# Fitting a minibinder to a TetR family regulator

The binder covers a largely helical surface of a TetR family transcriptional regulator from Bacteriovoracales, where hydrophobic side chains lie among arginines and lysines. The minibinder has 63 residues and three helices.

Target sequence: MKPLNADASKVRRRSRTASEKNEKKKKIVETALNLLFEEQGGELPSVDRIAKSSSVAKGTIYLYFKTKEEIFLYALDVYFKNWFEEICHELRDTGVREAKDFAVCFSRPVLENEQFLKLASMKRMVFQRGLSEDLIRDHKNMIIDGVKSVAGEISKISGRDMVKCEKLIMRCYAVVLGCHYTSYPPRGDLTILSAEERSVLVLNLEEDIHYILKCLWTNFLQENS

Starting binder: SSFDFDSDDDFLFMASIIALALSADNSDDEKSLLRAVNRILNAFGYGSITEDQLEDFLEDGLF

A model of the two together, with the target as the first chain:
Amino acid sequence: MKPLNADASKVRRRSRTASEKNEKKKKIVETALNLLFEEQGGELPSVDRIAKSSSVAKGTIYLYFKTKEEIFLYALDVYFKNWFEEICHELRDTGVREAKDFAVCFSRPVLENEQFLKLASMKRMVFQRGLSEDLIRDHKNMIIDGVKSVAGEISKISGRDMVKCEKLIMRCYAVVLGCHYTSYPPRGDLTILSAEERSVLVLNLEEDIHYILKCLWTNFLQENS
Amino acid sequence: SSFDFDSDDDFLFMASIIALALSADNSDDEKSLLRAVNRILNAFGYGSITEDQLEDFLEDGLF
């Protein structure tokens, strides 16, 4: 008597179980992001709220994510990886012929994803607690690798060294976050500023991002190294 | 008052100051950026930051 039936049953069961886990994990993350995007406050949705909205038992959520912060870290990792991959793909395949091509290339994957911008603006809260040191390190390493990949493509186009290319990326991302903050503050207030100070800092999200990124690229190509 | 870059609001406010500084002076010179940032901070009644503080913000906090 051979255990062939048991082996086949085990393989079929694992394949179905892996598919079911992926679908539940995806449902949990999508529900969490939708709740976060619709929230007016500066707080992450609770696991209880995520469970109710996703129709997934709270205990089942804890099988995939030990904390609510892990759910949102997973989403951040997906968003940043996709963003870096899209920039690298565009730079490699099409190049940058004009400054407007760079501005669109850098900003479009972010500007077309309001959930990404919202979550990126709350990153301090996601990292405040509930994450292991290993998860934090893995996230930081993913960011470093992504930035180096984009910088490599910029270096090929511009002929400038990697350090300068990495600094350009940091400045461009600061522009994206800064313009987003003045347009859509995470908690709906700028209480550290007076009304007069806020009126000076009003930036148009897409128009100002594109304008500033075009200027940065043009100057970057004109600087002697 | 001082900035707390563990706070999302203070962190994002600094990003907006950097965006405004870069709109006015898009040079890739680090000292030029620091001067522009500090000019804006001082105009709003805040103290200046150091080059190391600006570098730490851009390297550690953005991503």

All structures and outcomes here come from computation, not from measured binding. Each trial makes replacements in the baseline, the best design so far. Replaced residues are always the binder's, and the partners they touch are the target's.

## Trial 1: D6S + D8E + D9E + L20Y

What follows from changing three aspartates and a leucine together? Loop residue Asp6 grazes Arg124. In helix 1, Asp8 packs against Met122 and Arg124 and hydrogen-bonds to the backbone of Arg124 and Met125, Asp9 forms a salt bridge with Arg187, and Leu20 meets Leu201.

The variant is far inferior by the score. It cannot be placed reliably on the target, so its contacts are unknown and no single replacement can be blamed.

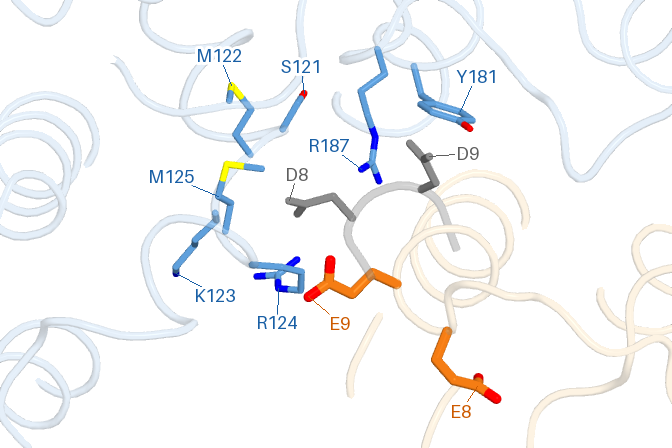
D9E and D8E are overlaid on the earlier design's pose near target Arg124 and Arg187, with old side chains gray, new ones orange and target residues blue. The close-ups each come from a single predicted structure, whose polar contacts are dashed; only those that persist from model to model count as bonds in the text.

## Trial 2: I18V

How does a smaller branched side chain fare in helix 1? Ile18 rests against Ala174.

Predicted affinity is essentially unchanged. Valine only brushes Ala174, suggesting that snug packing here matters little. The starting design remains the baseline.

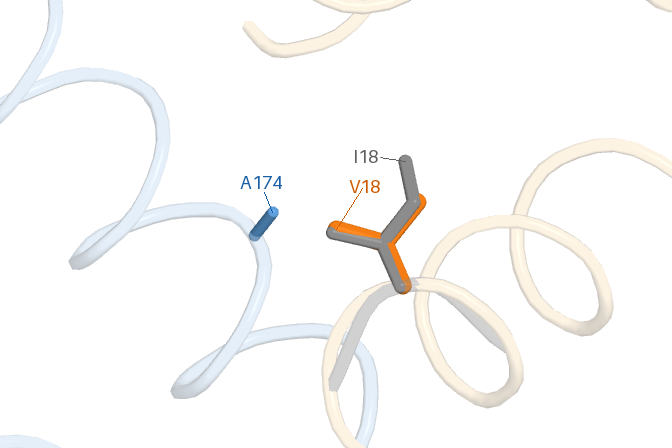
I18V is shown beside target Ala174.

## Trial 3: D25M

What does exchanging an acid for methionine do? Asp25, in the loop after helix 1, has no lasting target contact.

The replacement is predicted to improve binding and joins the baseline. Met25 makes a backbone hydrogen bond to Asn219 and binder Asp28 gains packing on Phe220, although binder Leu22 and Asn26 lose some packing. Since the new bond uses the backbone, methionine may act by resettling the loop.

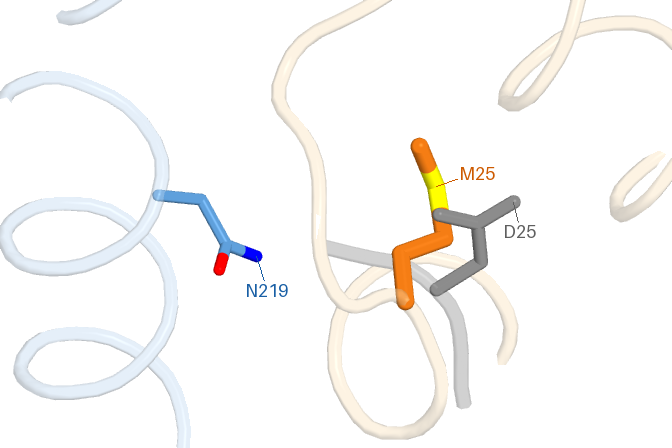
D25M is shown beside target Asn219.

## Trial 4: F63M

How does a flexible chain compare with a ring at the C-terminus? Phe63 contacts Phe80, Trp83, Ile143, Val147, Met170 and Tyr173, and its backbone hydrogen-bonds to Lys123.

Predicted affinity increases, and Met63 is carried forward. It keeps the backbone bond and packs against Ile143 and Ile144, while binder Leu58 reaches Met170. Despite having fewer partners, methionine may let the binder's end settle more comfortably on this hydrophobic patch.

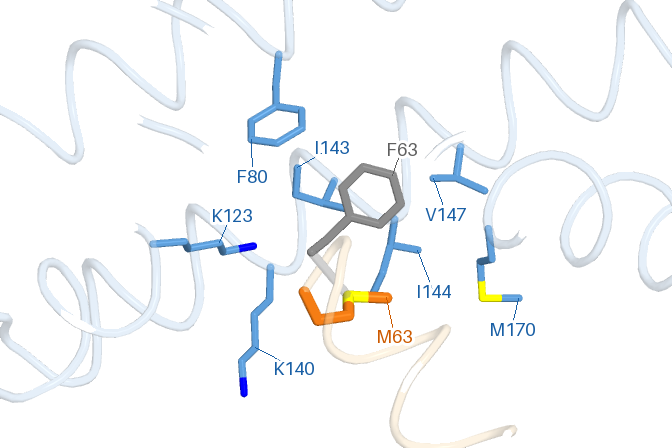
F63M is shown among target Phe80, Ile143, Ile144, Val147 and Met170.

## Trial 5: N26K + D56K + E59K + G61L

What comes of introducing three lysines and a leucine? Loop residue Asn26 skims Asn219 and Gln222. In helix 3, Asp56 has no steady partner, Glu59 lies against Met170, and Gly61 lightly touches Lys123, Arg124 and Tyr173.

The combination is superior by the score and becomes the baseline. Leu61 packs against Tyr173, Ala174 and Leu177, while the lysines find no new partners. Elsewhere, binder Ser16 gains a hydrogen bond to Thr182, and binder Asp8 trades packing and a hydrogen bond for a salt bridge with Arg124. Leucine covering nonpolar surface is a plausible cause, but its effect is not isolated.

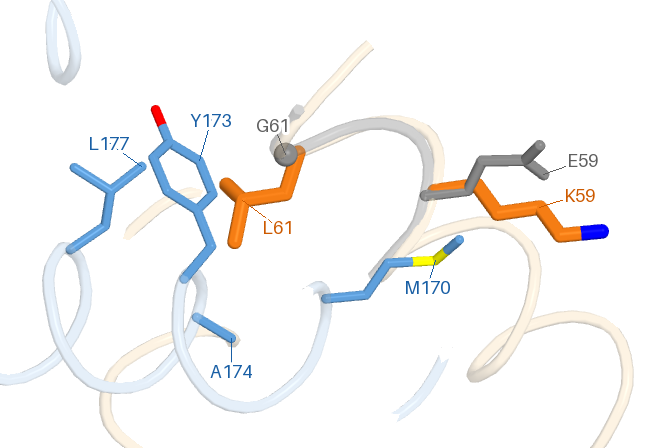
G61L and E59K are shown with target Met170, Tyr173, Ala174 and Leu177.

## Trial 6: D8Q

What happens when position 8 loses its charge? Asp8, in helix 1, now pairs with Arg124.

The score hardly moves, and the baseline stands. Gln8 only grazes Ser121, Met122 and Met125, so the salt bridge appears dispensable.

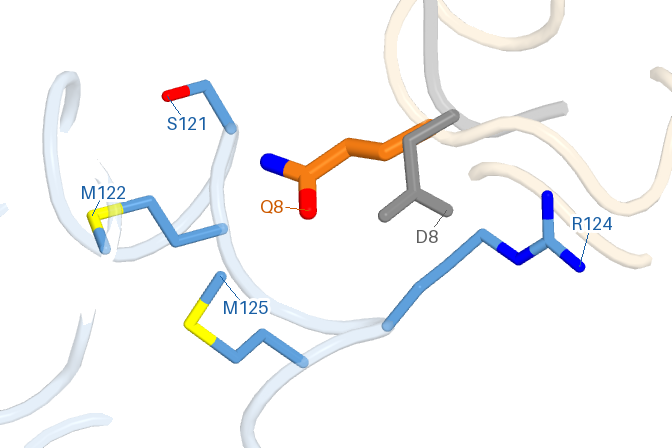
D8Q is shown near target Ser121, Met122, Arg124 and Met125.

## Trial 7: S27D

How does an extra acid affect the loop after helix 1? Ser27 makes slight contact with Asn219.

Predicted binding stays about level, so serine remains. Asp27 adds a backbone hydrogen bond to Asn219, evidently without net benefit.

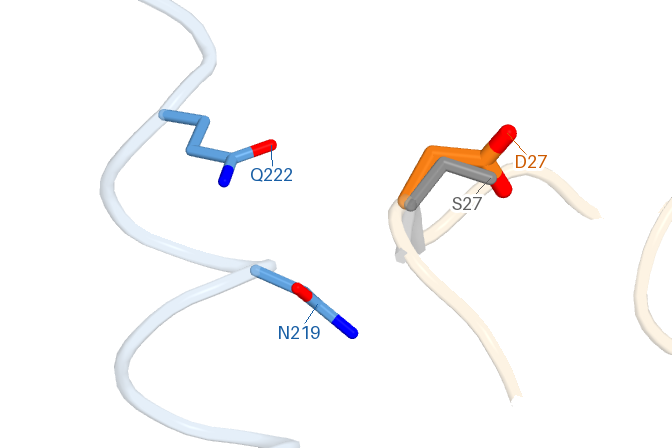
S27D is shown with target Asn219 and Gln222.

## Trial 8: L22A

What does trimming a leucine late in helix 1 do? Leu22 packs against Arg171 and Leu216.

The replacement is predicted to impair binding and is dropped. Ala22 retains only Leu216. Binder Met25 loses its hydrogen bond to Asn219, and binder Asp28 its bonds to Arg160 and Arg171. Leucine's bulk probably helps position the following loop.

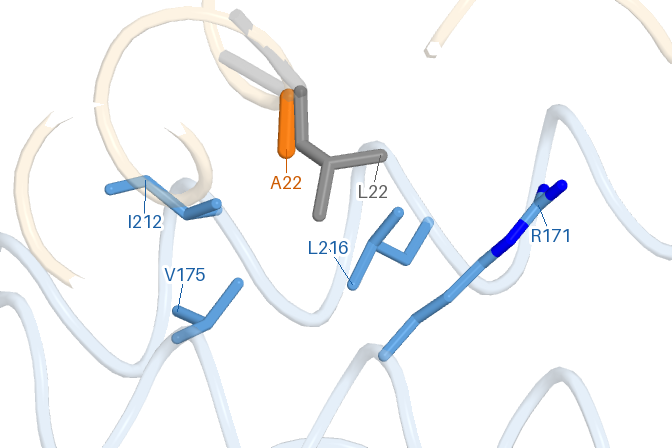
L22A is shown among target Arg171, Val175, Ile212 and Leu216.

## Trial 9: F5M

How does methionine compare with phenylalanine in the N-terminal loop? Phe5 has a backbone hydrogen bond to Arg124.

The two rank about equally, and Phe5 stays. Met5 preserves the bond, as expected for a contact that needs no particular side chain.

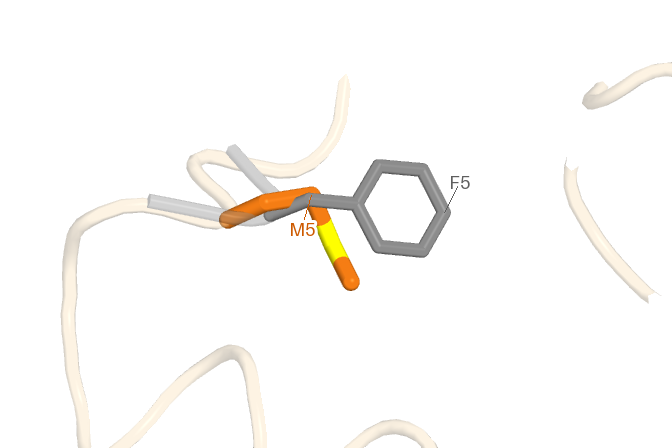
F5M is shown with no target residue close enough to draw.

## Trial 10: E30D

Does the length of an acid in helix 2 matter? Glu30 forms salt bridges with Lys167 and Arg171.

Predicted affinity holds steady, as does the baseline. Asp30 keeps both bridges, perhaps because these long basic side chains can adjust to meet it.

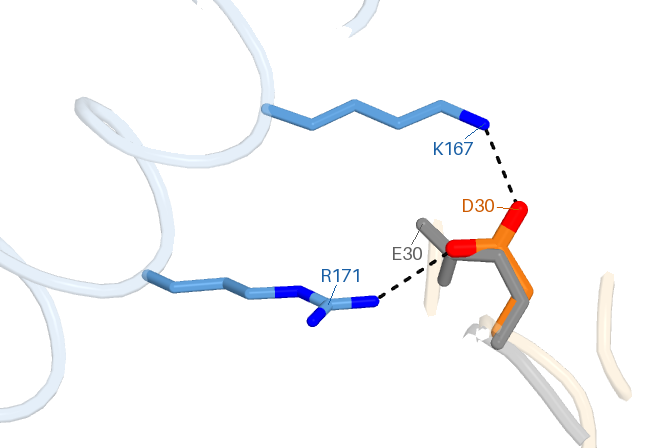
E30D is shown with target Lys167 and Arg171.

## Trial 11: F11W

What does a larger ring do in helix 1? Phe11 lies against Arg124.

The variant is roughly equivalent by the score and is not adopted. Trp11 packs on the same arginine, which seems to accept either flat aromatic face.

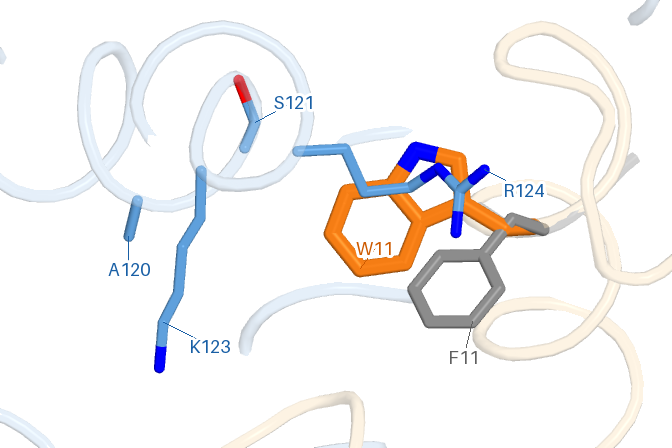
F11W is shown near target Ala120, Ser121, Lys123 and Arg124.

## Trial 12: M63I

How does branching affect the terminal residue? Met63 now contacts Ile144.

Predicted binding is much the same, so methionine stays. Ile63 reaches Lys140, Ile143 and Ile144. This patch apparently suits either aliphatic side chain.

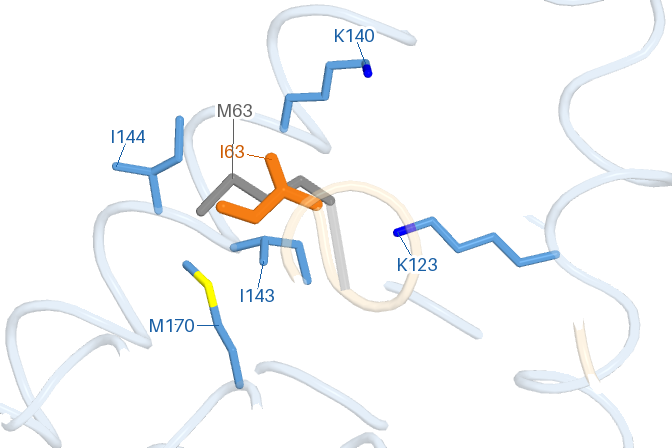
M63I is shown with target Lys140, Ile143 and Ile144.

## Trial 13: F5Y + D6G + L12M + L33N

What results from changing the N-terminal loop and two helices at once? Phe5 and Asp6 make backbone hydrogen bonds to Arg124. Leu12 in helix 1 packs against Ser121 and Tyr181, and Leu33 in helix 2 brushes Arg171.

Predicted affinity decreases sharply, and the set is discarded. All four positions keep their contacts, and Met12 adds Leu177. However, binder Asp8 and Asp28 lose their salt bridges, and binder Met25 its bond to Asn219. Glycine's flexibility or asparagine's polarity might unsettle the binder, but the contacts identify no culprit.

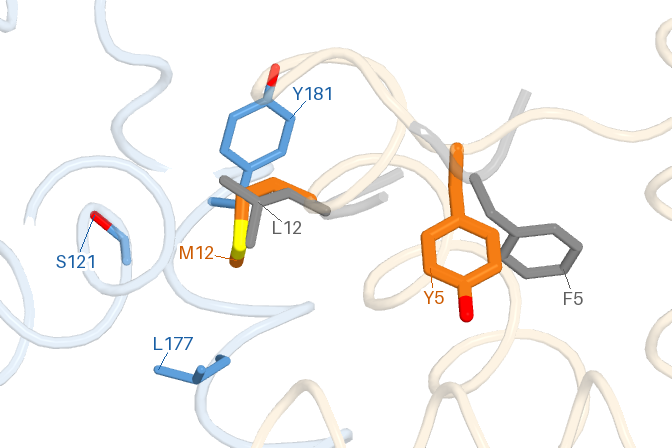
L12M and F5Y are shown with target Ser121, Leu177 and Tyr181.

## Trial 14: I18P

What does proline do within helix 1? Ile18 now barely reaches Ala174.

It is predicted to diminish binding greatly, so isoleucine stays. Pro18 packs against Ala174, but the pose shifts: binder Leu12, Phe13 and Ser16 lose contacts with Ser121, Tyr181 and Gly178, respectively, while others form. Unlike valine, proline lacks a backbone amide hydrogen and probably distorts the helix.

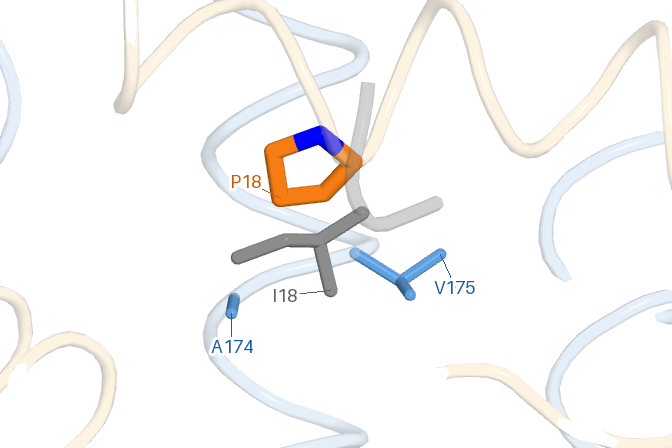
I18P is shown beside target Ala174 and Val175.

## Trial 15: S27Q

How does a longer, neutral side chain fare at position 27? Loop residue Ser27 just touches Asn219.

The variant is inferior by the score and is set aside. Gln27 still grazes Asn219, but binder Asp28 loses its bridge to Arg160, and binder Asp6 and Leu62 also lose contacts. Since aspartate is tolerated, the loop may prefer short side chains here.

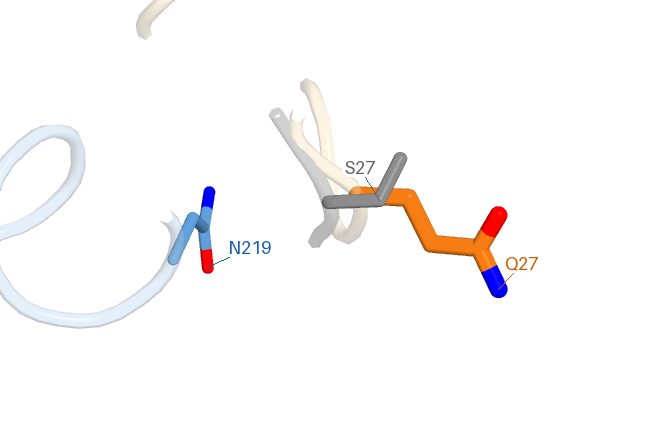
S27Q is shown beside target Asn219.

## Trial 16: K26R

How does arginine compare with lysine in this loop? Lys26 skims Asn219.

Predicted affinity shows no clear change, and lysine is retained. Arg26 only brushes Asn219 and Gln222, consistent with a peripheral position.

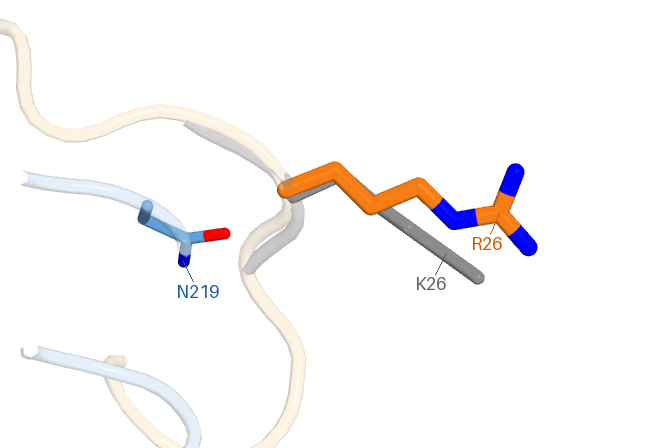
K26R is shown beside target Asn219.

## The resulting design

The best design comes from trial 5 and carries D25M + N26K + D56K + E59K + G61L + F63M. It is far superior to the start by the score, with a confidently modelled interface.

Final binder: SSFDFDSDDDFLFMASIIALALSAMKSDDEKSLLRAVNRILNAFGYGSITEDQLEKFLKDLLM

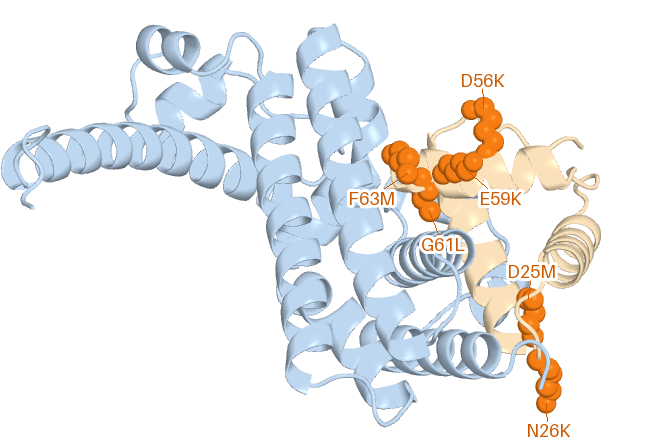
The whole final complex is shown with the target pale blue, the binder pale orange and side chains that differ from the start as orange spheres.

## What this target wants

The predictions favor an unbroken helix 1, with hydrophobic binder Leu12 and Phe13 against target Tyr181, small polar binder Ser16 at target Gly178 and Thr182, and bulky binder Leu22 against target Arg171 and Leu216.

In the next loop, they favor methionine over aspartate at binder position 25 and a short residue at 27. Binder Asp28 pairs with target Arg160, a bridge lost in several lower-ranked variants, and either acid at binder position 30 serves target Lys167 and Arg171.

At the C-terminus, they favor aliphatic side chains. Binder Leu61 covers target Tyr173, Ala174 and Leu177, binder Leu62 meets target Phe80, Ile143 and Val147, and methionine or isoleucine suits position 63.

The predictions argue against proline at binder position 18, alanine at 22, glutamine at 27 and phenylalanine at 63, and against assuming that an added contact means a better design.